# Shaping a nanobody against glutathione S-transferase

The starting design is a nanobody that lays its CDR2 loop along a strand of a glutathione S-transferase from fabid plants and leans on the neighbouring helix. All structures and binding effects here are computed predictions, not laboratory observations.

Target: MAKNDVKLLGAWPSTFVLRVRIALNVKSVEYEFLQETMEPKSELLLKSNPVHKKIPVLLHNDKPISESLIIVEYIDEAWASGPSILPSGPYERAVARFWAAYIDEKWFPAMKGIAAALVLLEDAFQKISKGKSFFGGDHIGYLDVALGGE

Starting nanobody: QVQLQESGGGLVQAGGSLRLSCAASGGTFSPYDMGWFRQAPGKEREFVAASQPIWRGIYYADSVRGRFTISRDNAKNTVYLEMNSLKPEDTAVYYCAATSVGNYEITKPESMDFWGQGTQVTVSS

Predicted structure:
């Protein structure tokens, strides 16, 4: 009879929100997705995560849990009868947590840099190529050679 | 080729209830994200509710949250919309829509691959 009212404050395409969606899916938990625009941040978001004012936030029976990996561990514990997300052994758990911290502190900042550069080059391609197959238009030009040719 | 069949529309007085059904058939078999959109005369088609069978996400437009409930029968590939506390502003043609799983923009009409013919819901004051 206890309600499992589960709501997820999130926005596409946040990889941190995706972590929570994957965890909920592993546990076969149905939830309402509350799309957050972030500009302005909703009253619900500000109330639910007043410290960092960030998504994702999981609302489980109206109780907010913040920080994507903390939420994942919460889900693993709250729905313990489902498939385990964290490894069972203490060493394996420590290793898993180490690499998760590495992903957040090193991997994602590096990937954001690469993605930003790719967006800039894609925009430049559209402007310079004028919709053609190459930067040089219908033929390979200097920029196409510099990028290794496409 | 997926075919969507809506049913359950009609005329109802304000404060009343209706239940819409949409069955998907045909095409290659995989679970679809399914939902409901509506279009009032002179307005653009707007999102109402959606259900994701694989990702288990449920989505509601702000204007219907708390009054409408979407549910799903995966064995029948059917989605339902229970509409309670209906208001005259809920009057519209309601369309069932479906898209392949993994579409994160499920609330946008442009993201839908398949559409039903629509069913009229009229809420009188």
């Amino acid at each position: 009879m206890a309600k499992n009212d589960v709501k997820l404050l999130g926005a596409w395409p946040s990889t941190f929100v995706l972590r929570v969606r994957i965890a909920l899916n592993v546990k076969s938990v149905e939830y309402e997705f509350l799309q957050e625009t972030m500009e302005p941040k909703s009253e619900l978001l500000l109330k639910s995560n007043p410290v960092h004012k960030k998504i994702p936030v999981l609302l489980h029976n109206d109780k907010p849990i913040s920080e994507s990996l903390i939420i994942v561990e919460y889900i693993d514990e709250a729905w313990a009868s489902g498939p385990s997300i964290l490894p069972s052994g203490p060493y394996e758990r420590a290793v898993a947590r180490f690499w998760a911290a590495y992903i957040d502190e090193k991997w994602f900042p590096a990937m954001k840099g690469i993605a930003a550069a790719l967006v800039l080059l894609e925009d430049a391609f559209q402007k310079i190529s004028k919709g053609k197959s190459f930067f040089g238009g219908d033929h390979i030009g200097y920029l196409d050679v510099a990028l290794g040719g496409e | 080729q997926v075919q969507l069949q809506e049913s359950g529309g009609g005329l109802v007085q304000a404060g009343g209830s209706l239940r819409l059904s949409c069955a998907a058939s045909g095409g290659t078999f995989s679970p679809y994200d399914m939902g409901w959109f509506r279009q009032a005369p002179g307005k653009e088609r707007e999102f109402v509710a959606a259900s994701q069978p694989i990702w288990r996400g449920i989505y509601y437009a702000d204007s219907v949250r708390g009054r409408f409930t979407i549910s799903r029968d995966n064995a029948k590939n059917t989605v339902y919309l229970e509409m309670n506390s209906l208001k005259p502003e809920d009057t519209a043609v309601y369309y069932c829509a479906a898209t392949s799983v993994g579409n994160y923009e499920i609330t946008k009409p442009e993201s839908m691959d398949f559409w039903g013919q629509g069913t009229q819901v009229t809420v009188s004051s």

Numbering runs sequentially along each chain, without an antibody scheme. The backbones of binder Trp55, Arg56 and Ile58 hydrogen bond to target Tyr31, and Ile58 also pairs with target Phe33. Binder Gln52, Trp55, Tyr59 and Tyr104 surround target Arg21 on the helix, while the nanobody's framework residues Tyr60 and Arg65 meet target Glu32.

## The CDR2 strand and CDR3

Q: What do R56E, G57T and Y104W do together?

A: The variant is predicted to bind much more weakly. In the parent sequence, binder Arg56 hydrogen bonds to target Asn25, Gly57 grazes target Tyr31, and Tyr104 in CDR3 rests on target Trp12 and Arg21. No reliable pose emerges, so the new contacts are unknown, but a negative charge near target Glu30 may be unwelcome.

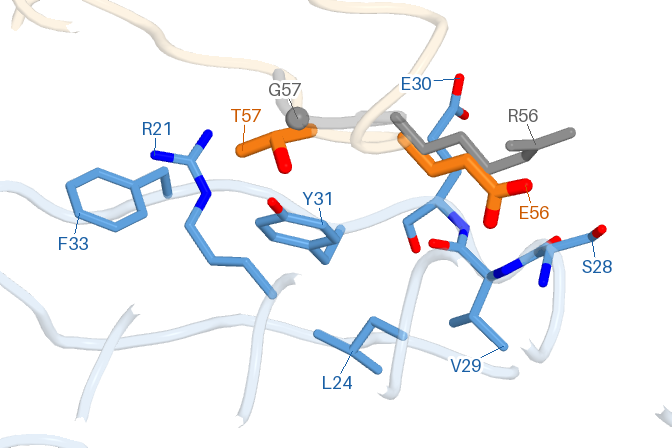
R56E and G57T are overlaid on the parent's pose, with old side chains gray, new ones orange, and target residues, including Glu30 and Tyr31, blue. Throughout, dashed lines are the polar contacts of just the one model drawn; some don't hold up in repeat predictions, and the text doesn't count them.

Q: How do I58P, Y59V and E105S fare?

A: They rank far lower, with no dependable placement. Proline lacks the backbone NH used in strand pairing, and valine lacks the hydroxyl that binder Tyr59 offers target Arg21. Either could matter, whereas binder Glu105 only brushes target Trp12.

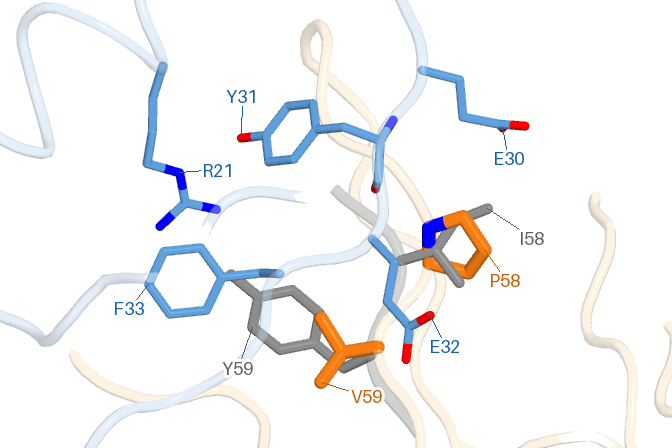
I58P and Y59V are superimposed on the parent's pose beside target Arg21, Tyr31 and Phe33.

Q: What about R56S, I58V and Y104F?

A: These edits are expected to reduce affinity greatly. The pose is uncertain, but shorter side chains might lose the packing of binder Arg56 against target Ser28 and Val29, and of Ile58 against target Glu30.

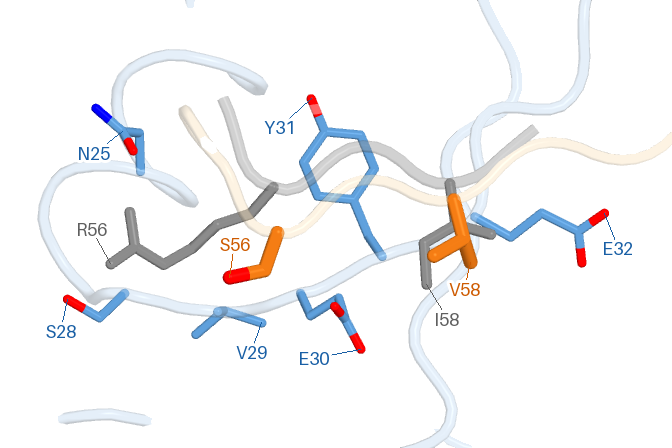
R56S and I58V are laid onto the parent's pose near target Ser28, Val29 and Glu30.

Q: What follows from W55T, R56N and Y104V?

A: Binding is predicted to diminish sharply, and the nanobody cannot be placed reliably. Binder Trp55 spreads its ring across target Arg21, Ile22 and Asn25, a helix surface that threonine is probably too small to cover. The other edits may also contribute.

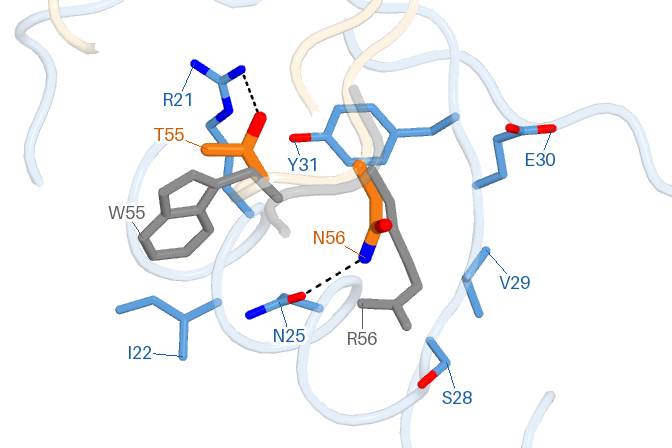
R56N and W55T appear with target Arg21, Ile22 and Asn25.

Q: How does a variant with I54S, R56F and Y104V compare?

A: It ranks far lower, and its contacts are unresolved. Binder Ile54 scarcely reaches target Asn25, but Arg56 hydrogen bonds to it, which a phenylalanine side chain cannot do. That is one possible cause among several.

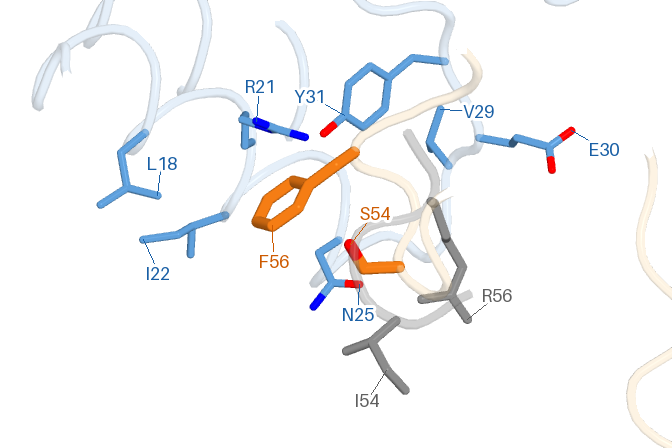
R56F and I54S are overlaid on the parent's pose near target Ile22, Asn25 and Val29.

Q: What is the effect of W55F, I58A and Y104F?

A: The set is predicted to be strongly deleterious, leaving no trustworthy pose. Binder positions 55 and 104 stay aromatic, yet every edit removes atoms, which may thin the packing around target Arg21 and Glu30.

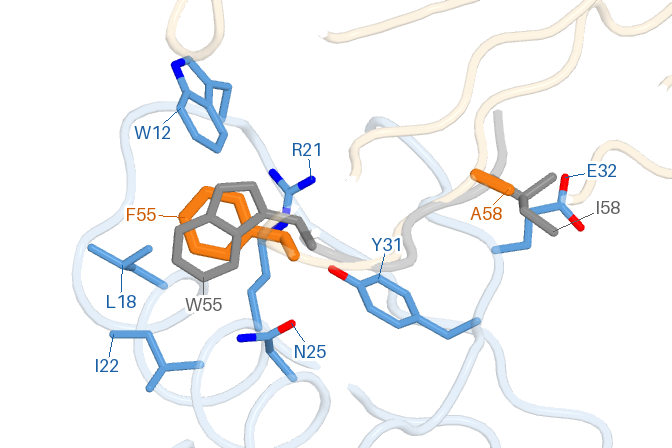
W55F and I58A are shown with target Arg21, Ile22 and Tyr31.

## Binder positions 54 to 59 and their neighbours

Q: What does Y59Q do alone?

A: It is predicted to weaken binding greatly. Binder Tyr59 lies against target Phe33 and hydrogen bonds to target Arg21. Glutamine's contacts are uncertain, but since it can also hydrogen bond, the result suggests that the ring's shape or reach matters.

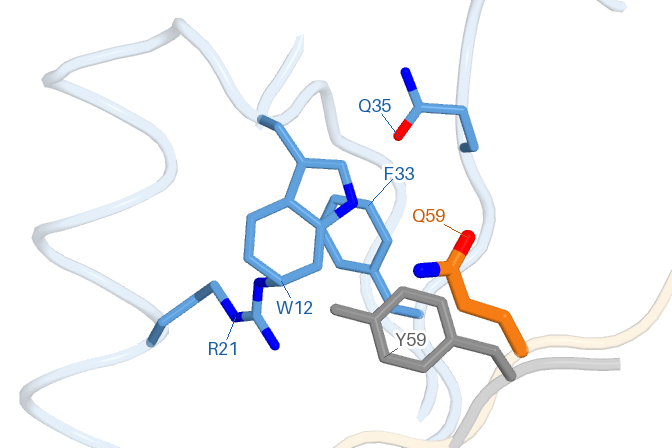
Y59Q is shown among target Trp12, Arg21, Phe33 and Gln35.

Q: Where do R56P, I58D and Y104N rank?

A: They rank far below the parent sequence, without a settled pose. Proline may disturb the backbone pairing of binder position 56 with target Tyr31, while aspartate would bring negative charge close to target Glu30 and Glu32.

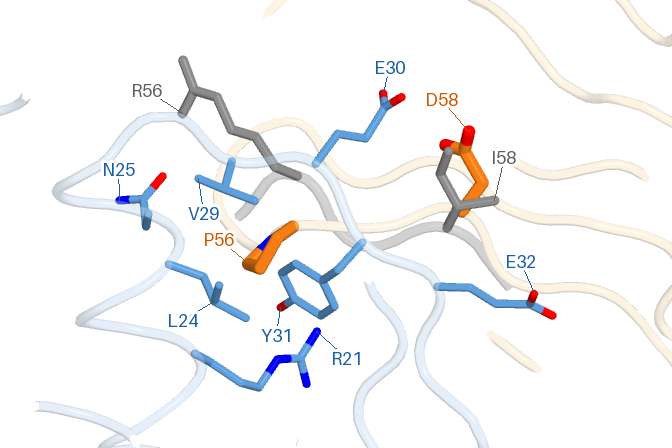
R56P and I58D are superimposed on the parent's pose by target Glu30, Tyr31 and Glu32.

Q: And Y59R by itself?

A: This edit is expected to reduce affinity sharply, and its placement is unclear. Like glutamine, arginine gives up the aromatic ring against target Phe33. It may also repel target Arg21.

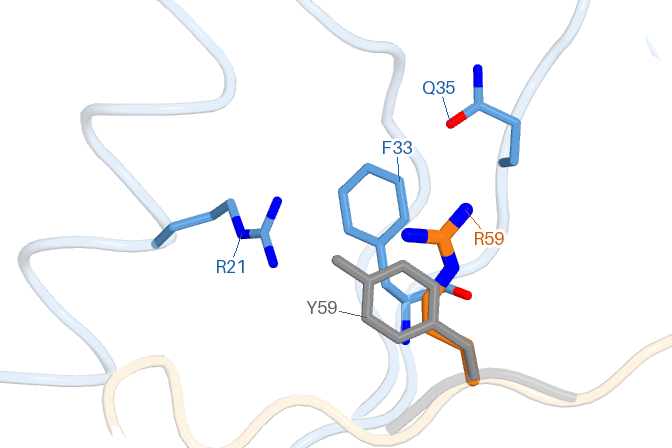
Y59R is laid onto the parent's pose with target Arg21, Phe33 and Gln35.

Q: How does I54D fare?

A: It is predicted to be deleterious, though less severely than the preceding variants. Binder Ile54 only skims target Asn25 and the variant has no reliable pose, so the contacts do not explain the loss.

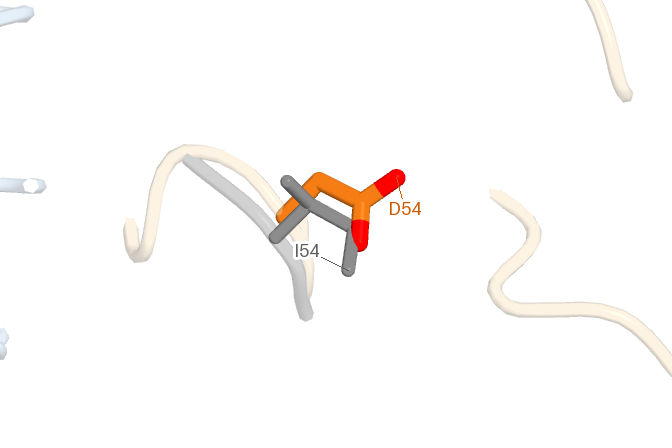
I54D is shown with no target residue close enough to draw.

Q: What comes of R56K, I58G and Y104M?

A: The variant is predicted to bind far more weakly, with an uncertain interface. Lysine keeps the positive charge, but glycine removes the side chain lying on target Glu30 and may loosen the binder strand. Methionine's share cannot be separated.

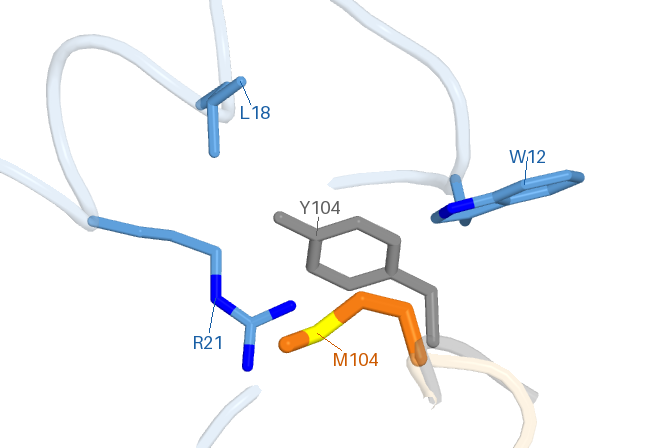
Y104M is overlaid on the parent's pose near target Trp12, Leu18 and Arg21.

Q: What happens with R56N, Y59L and E105T?

A: They rank far lower, so the starting design remains the parent sequence. The new contacts cannot be assigned, though losing the ring beside target Phe33 fits the other results at binder position 59.

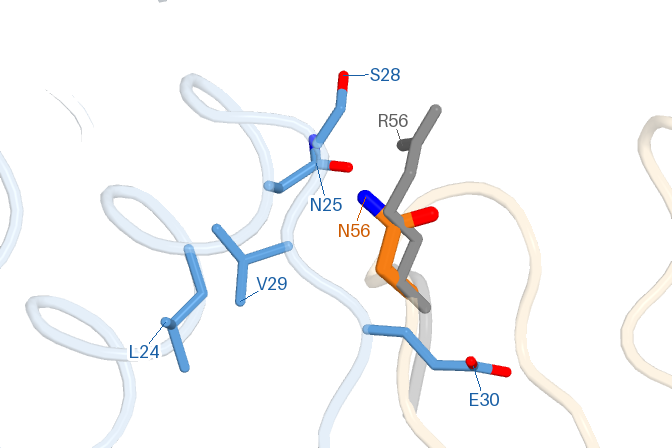
R56N appears beside target Asn25, Ser28 and Val29.

## The strand edge and target Arg21

Q: What do G57A, I58Y and Y104P do together?

A: They are predicted to boost binding, and all enter the parent sequence. Binder Ala57 now sits against target Tyr31, which glycine hardly reached. Binder Tyr58 keeps the backbone pairing and extends its packing from target Glu30 to Tyr31 and Glu32. Binder Pro104 retains target Trp12 but loses Arg21. Fuller coverage of the strand may explain the gain, although no edit is isolated.

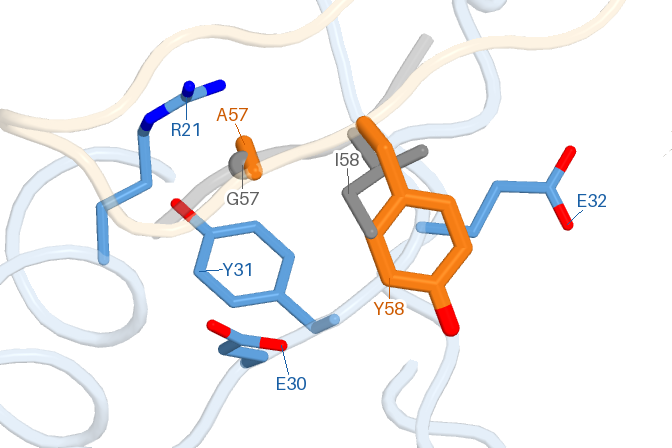
I58Y and G57A are shown with target Glu30, Tyr31 and Glu32.

Q: What is the effect of Q52E?

A: It is expected to enhance affinity and is carried forward. The hydrogen bond from binder Gln52 to target Arg21 becomes a salt bridge, as glutamate adds a complementary charge in nearly the same shape. Binder Trp55 regains packing on target Asn25 but loses its backbone hydrogen bond to target Tyr31, and binder Tyr59 loses its bond to Arg21. The charge pair plausibly outweighs those losses.

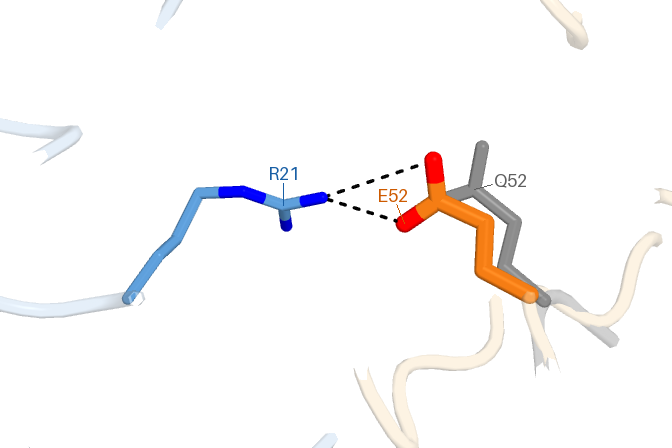
Q52E is shown beside target Arg21.

Q: How do E52W, R56N and Y58V compare?

A: They rank far lower and yield no dependable pose. Tryptophan cannot form the salt bridge to target Arg21, and the smaller binder residues at 56 and 58 probably cover less of the target from Ser28 to Glu32.

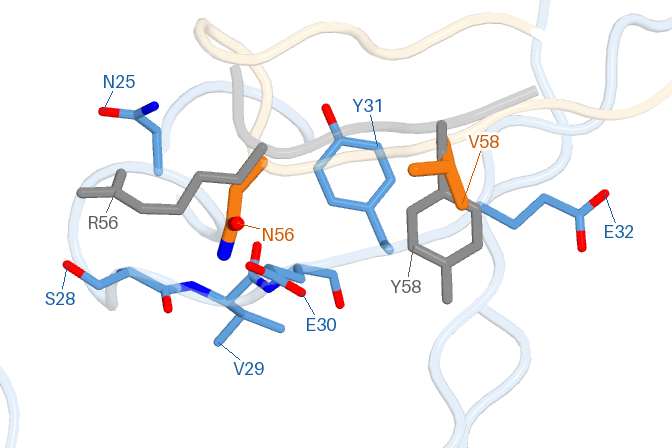
R56N and Y58V are superimposed on the parent's pose near target Ser28, Glu30 and Glu32.

## Around target Trp12 and Asn25

Q: What follows from D33N, T99V and P104F?

A: This variant is predicted to bind more tightly and becomes the parent sequence. Binder positions 33 in CDR1 and 99 in CDR3 make no lasting target contact before or after, and Phe104 meets target Trp12 as proline did. The contacts leave the gain unexplained, though aromatic packing or a change in loop shape could contribute.

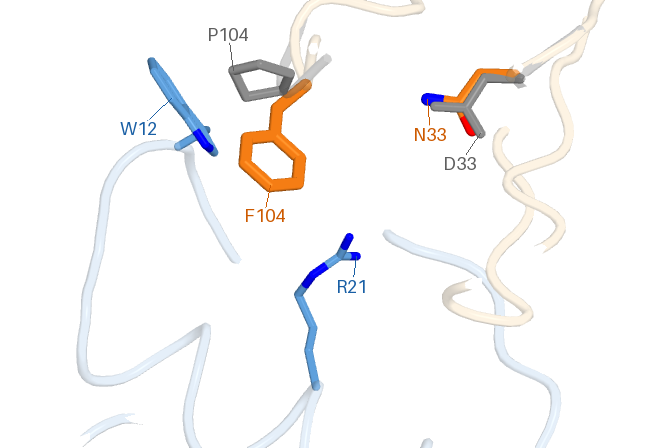
P104F and D33N appear with target Trp12 and Arg21.

Q: What about I54K, R56W and F104W?

A: They are predicted to diminish binding and are not kept. Binder Lys54 preserves the backbone hydrogen bond that Ile54 now makes to target Asn25, and Trp104 stays on target Trp12. Binder Trp56 keeps its strand pairing but trades packing on target Val29 for Asn25, while Trp55 recovers its backbone bond to target Tyr31. These modest shifts do not clearly account for the drop.

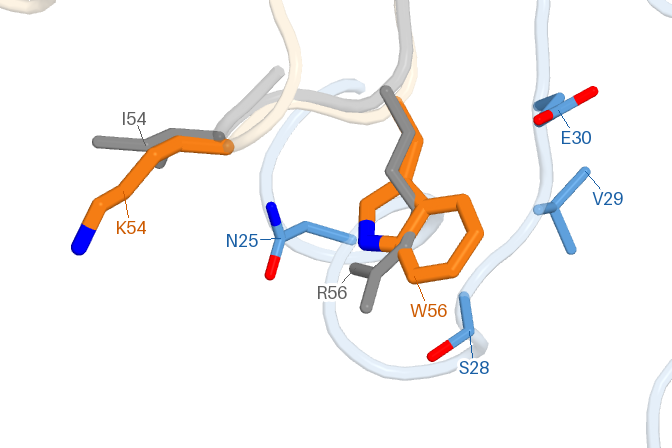
R56W and I54K are shown with target Asn25, Ser28, Val29 and Glu30.

## The whole interface

The best design carries D33N, Q52E, G57A, I58Y, T99V and Y104F. It ranks far higher than the start, and its interface is predicted with confidence.

Final nanobody: QVQLQESGGGLVQAGGSLRLSCAASGGTFSPYNMGWFRQAPGKEREFVAASEPIWRAYYYADSVRGRFTISRDNAKNTVYLEMNSLKPEDTAVYYCAAVSVGNFEITKPESMDFWGQGTQVTVSS

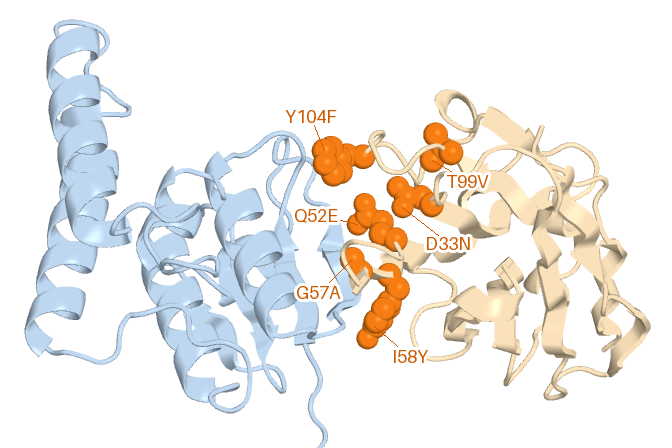
The final complex has the target in pale blue and the binder in pale orange, with side chains that differ from the start as orange spheres.

The predictions favor a CDR2 whose backbone at positions 56 and 58 pairs with the target strand at Tyr31 and Phe33. Along it, they favor binder Arg56 across target Ser28 to Glu30, a small Ala57 and a broad Tyr58, though these positions change only in combinations.

Single edits give the clearest preferences on the binder: an acidic residue at 52 facing target Arg21, tyrosine over glutamine or arginine at 59, and isoleucine over aspartate at 54. The favored design also has the large ring of Trp55 on the target helix, Phe104 on target Trp12, and the unedited Tyr60 and Arg65 on target Glu32, with Arg65 forming a salt bridge.

The predictions argue against losing the binder's ring at 59. More tentatively, they disfavor shrinking 55 or 58, replacing Arg56, and putting proline or negative charge at 56 or 58, beside the target's acidic strand.